The starting design is a helical minibinder of 91 residues, modelled against a bacterial N-acetyltransferase family protein. None of the designs here has been made or assayed, and all structures and binding effects are computed predictions.

Target: MLSDIEMHREADGRMISVQIRPAQLNDLDQIVRIYNQAVEAGEKTGDLEPVTVKQRLQWLAAHPSDRYPVYVAAIAEQVIGFVSVSPYRPGRAALRFTAEVSYYVDSAYQGNGIGTKLLSGAIADAPRLGLRTYFAVVLETNDASIRLLKQFGFAEWGYLPDVADFNGREIGQRYYGLRVAP

Starting design: SSKYEELIEKLMDLKEEMKEAGDDKEEKEEILEDVFEAALEYLEEIKKKDKEKAIEFFDLVEIIINKAKKDLQAGNLDMDNVIQLIKIVFQ

Modelled complex:
């Protein structure tokens, strides 16, 4: 289970207590806030405009914790990151054991190993979920995410050039894959 | 006052009932059902004007209530958050 408290080093060297736990309804505002930081930063997600809490209620419902969980990283009540496990091309029964992982870290807490803890937890949870393959689909300019994925043994299984347009700047997506079951 | 204001008053009454329920999870779950019914009564007013919007809002309210019930069983129910999310659906 991903609920254990873990200690992490902040950029200034102090240790902080970070809990990895299942997302709750009252985390949604902070999940949206963190996601929208990635939207505002550009080239971290395919969304060009901030999302709303109302829009993300449907997203949350599509992530039942027994199959496609969302986990948060929290310091007490403050959410500082999240990871989602999403169905890959839902409605395609042959693909039912394959999921996409996505993760985001509050900009104030980036560079402190939070993404590592979130991704590690999602990978460790795969047997419980009956999942065999994880994809991470990243924009090619997201070097930090690509380095993290490679650290966990994800390999580039595909490259789609120039499929995303950020106000006239076209960039590709890289598909990183990992077998998470024997 | 308006039908929306009547909903909000009912939700605040149900919040007080939730505080008074203490540790009784069965009573708390019944209160969440009452929250759902209060929202459904207001949805009948939306439905008179826009059936498609009422369907969308029903789906969102149902999501909120179902998640709130899961949070209740985990000991993490936040009634202020539930009410705020219902307000967001209807705004």

The binder docks through its third and fourth helices and the loop between them. On helix 3, L60, I63 and I64 gather around target L57, while K67 reaches target L25 and L60. Binder D71, N76, D78 and N81 meet target Q24 to N26. On helix 4, L85 rests against target L25, and I88 and V89 meet target K54.

## Mutant 1: I64V

I64, on helix 3, packs against target L57. With valine here, the design is predicted to bind much more tightly and becomes the parent. V64 keeps the same contact while being one methyl group smaller, which may let the helix settle more comfortably against the target.

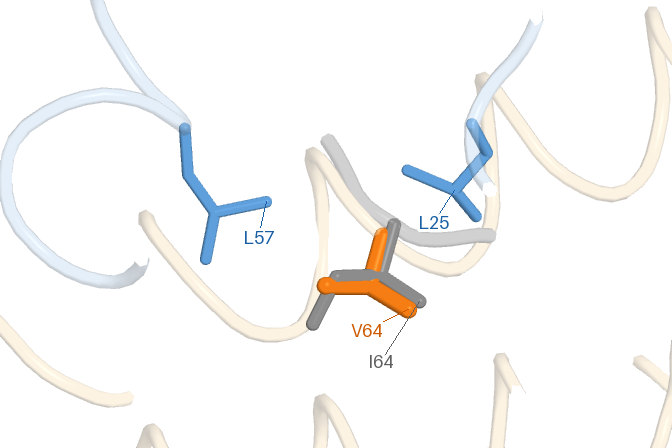
I64V beside target L25 and L57, with the old side chain gray, the new one orange and target residues blue. The close-ups each come from a single predicted structure, whose polar contacts are dashed; the text follows the consensus of the predictions, so the two can differ.

## Mutant 2: S1N

S1, at the binder's N-terminus, has no stable contact with the target. Asparagine leaves predicted binding essentially unchanged and is not kept. It too stays clear of the target.

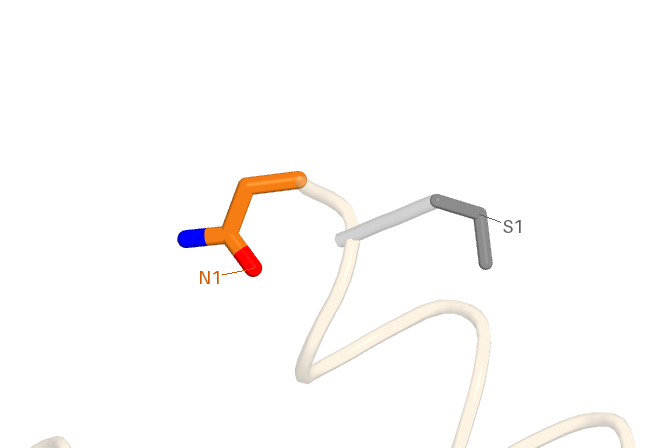
S1N, with the old binder laid onto the new pose and no target residue near enough to draw.

## Mutant 3: N81A/L85R/Q91L

In the parent, N81 and L85 of helix 4 touch target N26 and L25 respectively, and the backbone of the terminal Q91 hydrogen-bonds to target K54. The mutant is predicted to bind far more weakly, with no reliable docking. Placing a charge against target L25 is a plausible cause, but the three mutations cannot be separated.

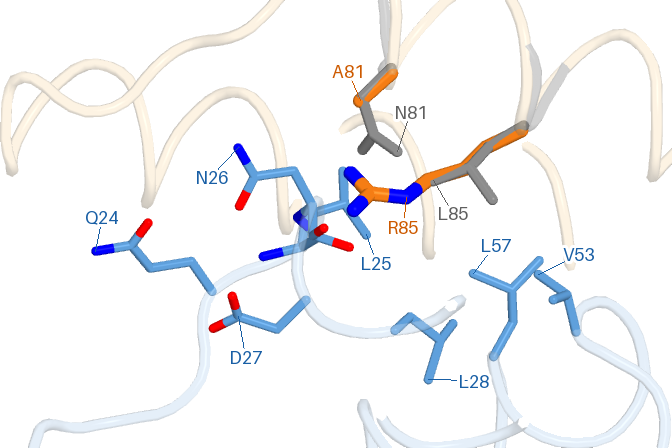
L85R and N81A laid onto the parent's pose, near target L25, N26, V53 and L57.

## Mutant 4: K67V

K67, on helix 3, lies against target L25. Valine is predicted to make binding much weaker. V67 still touches that leucine, but binder L60 loses target Q58, and binder D78 loses both its hydrogen bond and its packing with target N26. A short, branched side chain may shift how the whole binder sits.

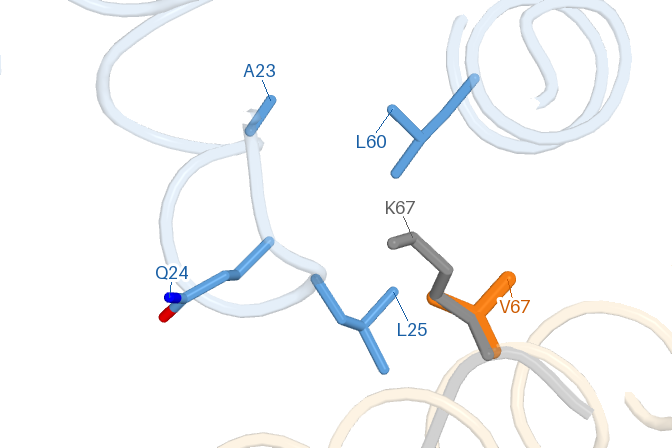
K67V with target A23, Q24, L25 and L60.

## Mutant 5: N81Q

N81 sits against target N26, and glutamine extends its amide by one methylene. The model binds far more weakly and no longer settles into a dependable pose. Since the chemistry is preserved, the likely problem is length.

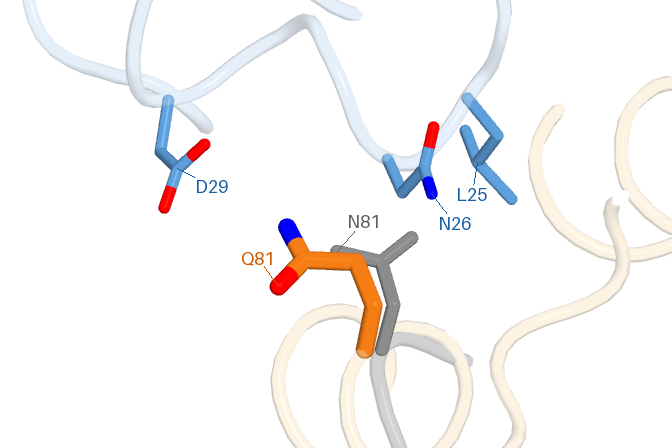
N81Q with target L25, N26 and D29.

## Mutant 6: K67R

This mutation replaces the lysine lying against target L25 with another long, positive side chain. The mutant is predicted to bind more tightly and becomes the parent. R67 keeps target L25 and also reaches target L60, as lysine did in the starting design. Its reach and flat guanidinium group probably cover these leucines better than lysine or valine can.

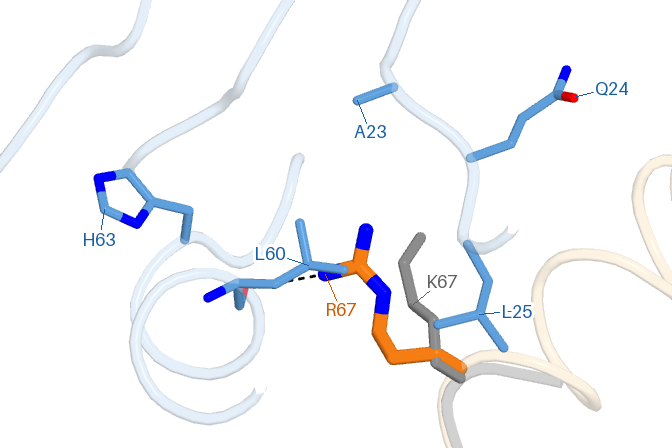
K67R with target A23, Q24, L25, L60 and H63.

## Mutant 7: I63D/V64L/R67S

On helix 3, I63 covers target L57, Q58 and A61, V64 touches target L57, and R67 spans target L25 and L60. Predicted binding is far weaker, and the placement of the binder becomes uncertain. Aspartate and serine would strip much of the cover from a hydrophobic patch, and leucine may crowd position 64, though no single mutation can be blamed.

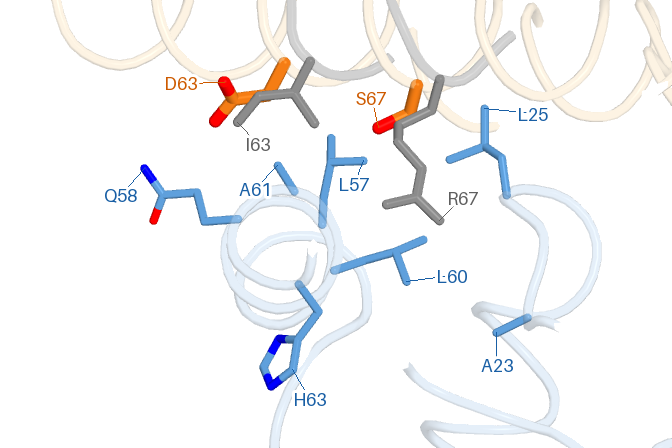
R67S and I63D with target L25, L57, Q58, L60 and A61.

## Mutant 8: D78E

D78, in the loop between helices 3 and 4, packs against target N26 and hydrogen-bonds to it. The glutamate version is expected to bind more weakly, so the parent stays. E78 keeps the packing but loses the hydrogen bond, and its carboxylate comes close to target E77. The extra length probably trades a well-placed bond for charge repulsion.

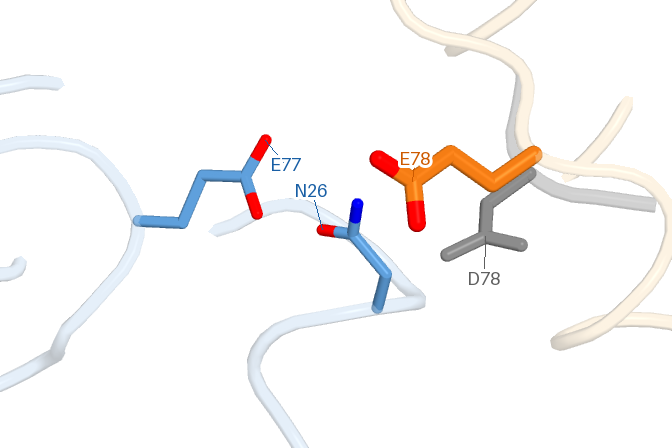
D78E with target N26 and E77.

## Mutant 9: K51E/I55E/F58K

K51, I55 and F58 belong to helix 3, and none has a lasting contact with the target. Together the mutations are predicted to tighten binding, and all three are carried into the new parent. The new side chains also stay off the target, so contacts do not explain the gain. Replacing two hydrophobic residues with charged ones may favor the binder's fold, or the more negative net charge may help.

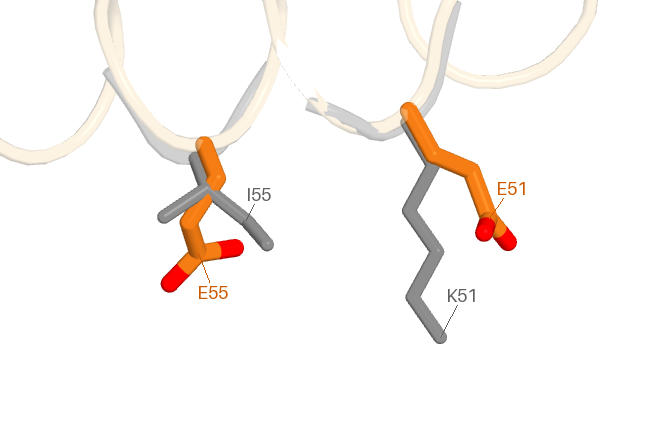
K51E and I55E, with no target residue near enough to draw.

## Mutant 10: E33D

E33 lies on helix 2, outside the interface. With aspartate, the design is predicted to bind about as well as the parent, which is retained. D33 keeps the charge and likewise does not engage the target.

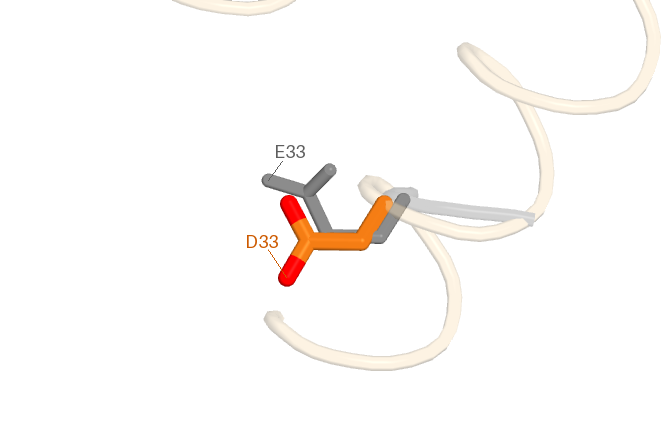
E33D, with no target residue within drawing range.

## Mutant 11: A39S

A39, also on helix 2, makes no regular contact with the target. Serine has no appreciable effect on predicted binding and is not adopted. The added hydroxyl finds no target partner.

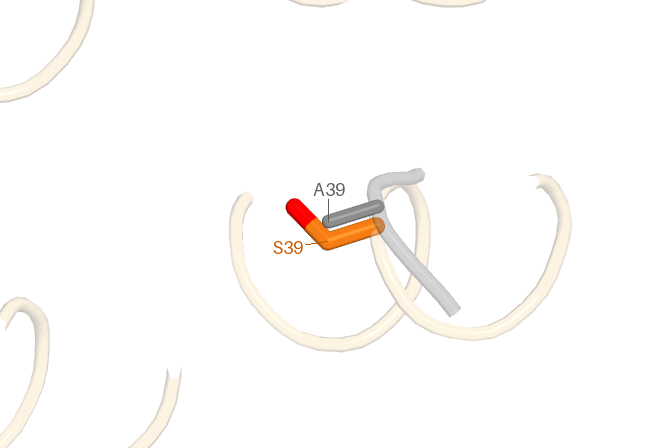
A39S, with no target residue close enough to show.

## Mutant 12: I63R

I63 nestles among target L57, Q58 and A61. Arginine gives much weaker predicted binding, without a trustworthy pose. This largely nonpolar spot seems to need a compact hydrophobic side chain, and a charged group would be costly to bury there.

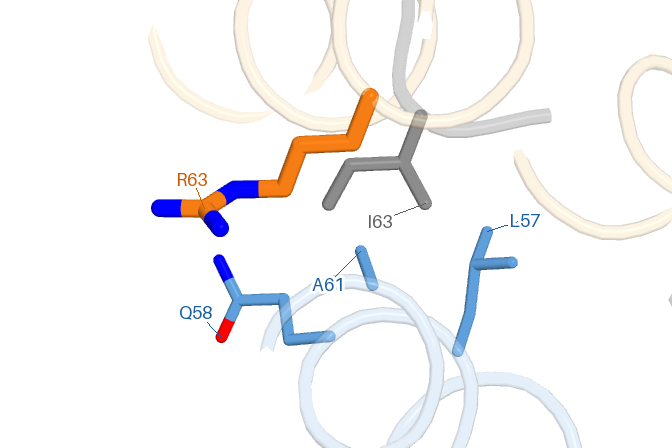
I63R with target L57, Q58 and A61.

## Mutant 13: V64F/D71S/Q91N

V64 touches target L57. D71, on helix 3, packs against target Q24 and hydrogen-bonds to the backbone of target L25, while the backbone of Q91 bonds to target K54. The combination is predicted to bind far more weakly, and no clear binding mode emerges. Phenylalanine may overfill a site that suits valine, and serine may fall short of the target backbone, but neither is tried alone.

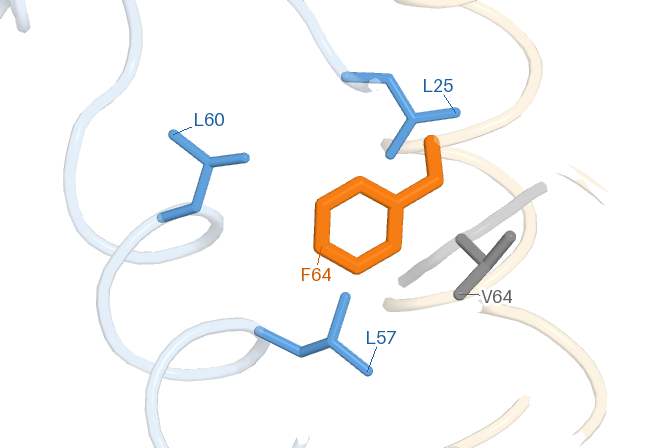
V64F with target L25, L57 and L60.

## Mutant 14: V89K

V89, on helix 4, hydrogen-bonds through its backbone to target K54. With lysine, predicted binding weakens sharply and the docking becomes unreliable. Lysine could make the same backbone bond, so the cause probably lies in the side chain, through repulsion from target K54 or poorer packing within the binder.

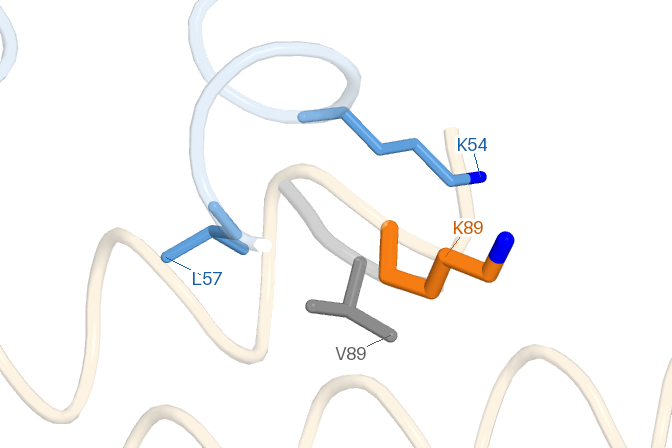
V89K laid onto the parent's pose, near target K54 and L57.

## Mutant 15: F57W/R67V/D71F

Along helix 3, F57 leans on target K54, R67 covers target L25 and L60, and D71 meets target Q24 and the L25 backbone. This mutant is predicted to bind much more weakly, with no convincing pose. Valine at 67 is already unfavorable alone in an earlier parent, and phenylalanine cannot make aspartate's hydrogen bond. The effect of the tryptophan is unresolved.

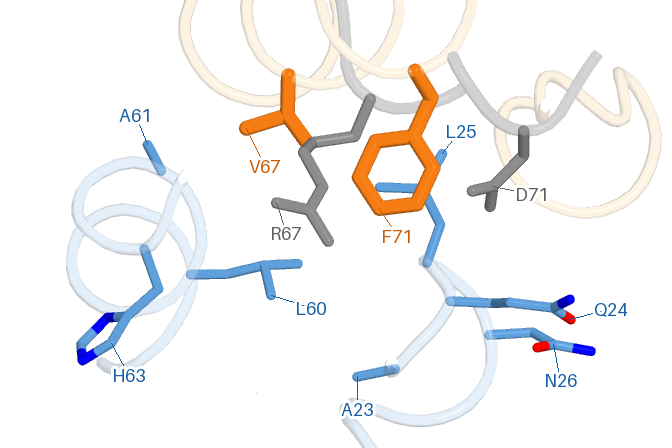
R67V and D71F with target Q24, L25, N26 and L60.

## Mutant 16: I63D/D78H/I88L

I63 packs with target L57, Q58 and A61, D78 hydrogen-bonds to target N26, and I88 on helix 4 rests on target K54. Far weaker binding is predicted, and the model cannot place the binder with certainty. A charge at 63 is again suspect, although losing the carboxylate at 78 or reshaping 88 could contribute.

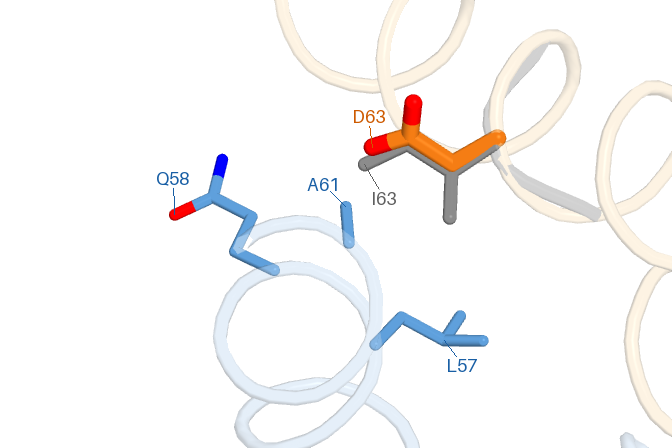
I63D laid onto the parent's pose, near target L57, Q58 and A61.

## Mutant 17: R67A/A68R/D78N

R67 lies across target L25 and L60, the adjacent A68 only grazes target L25, and D78 bonds to target N26. The result is much weaker predicted binding, with no well-defined pose. Arginine one position along apparently cannot make up for the loss at 67, but the accompanying change at 78 leaves the cause open.

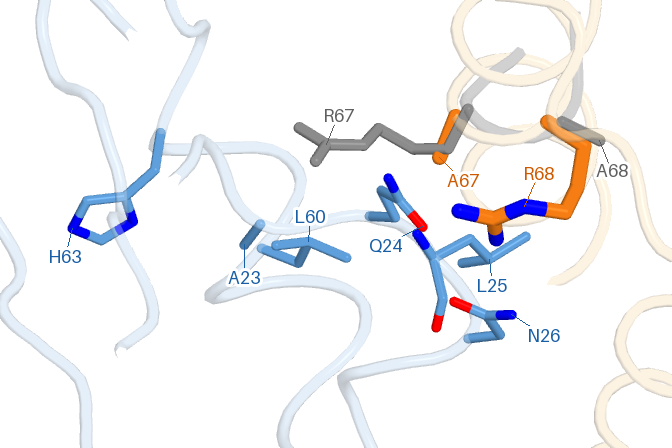
R67A and A68R laid onto the parent's pose, near target Q24, L25, N26 and L60.

## The resulting design

The best design is mutant 9, which carries K51E/I55E/F58K/I64V/K67R. It is predicted to bind much more tightly than the starting design, with a confidently modelled interface.

Final design: SSKYEELIEKLMDLKEEMKEAGDDKEEKEEILEDVFEAALEYLEEIKKKDEEKAEEFKDLVEIVINRAKKDLQAGNLDMDNVIQLIKIVFQ

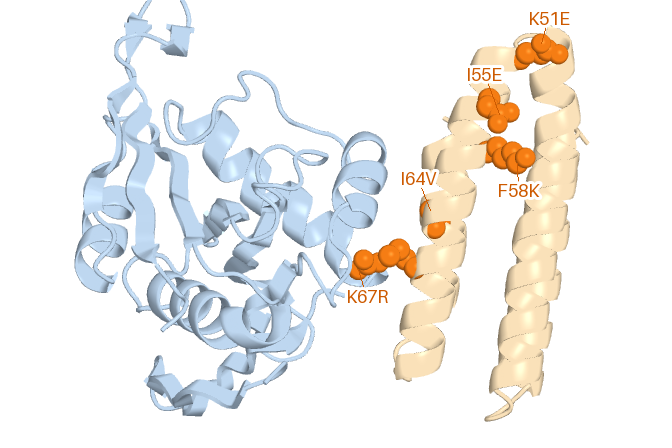
The whole final complex, with the target pale blue, the binder pale orange and the side chains that differ from the start as orange spheres.

## What this target wants

The predictions favor close, nonpolar cover of target L25, L57, L60 and A61. Binder L60, I63, V64 and L85 supply much of it, with valine preferred to isoleucine at 64. Position 67 favors a long side chain, and arginine, spanning target L25 and L60, is the best of those tried.

At the polar edge, the models favor short side chains: D78 and N81 at target N26, each of which fares worse when lengthened. D71 bonds to the target L25 backbone and N76 touches target Q24, though neither is mutated alone. Target K54 is held by binder F57, L60 and I88 and by the backbones of V89 and Q91.

The predictions argue against charge at 63, lysine at 89, short residues at 67 and an acid that reaches toward target E77. Larger residues at 64 and arginine at 85 are also doubtful, but appear only in combinations. Away from the interface, the conservative swaps make little difference, while E51, E55 and K58 are favored as a set.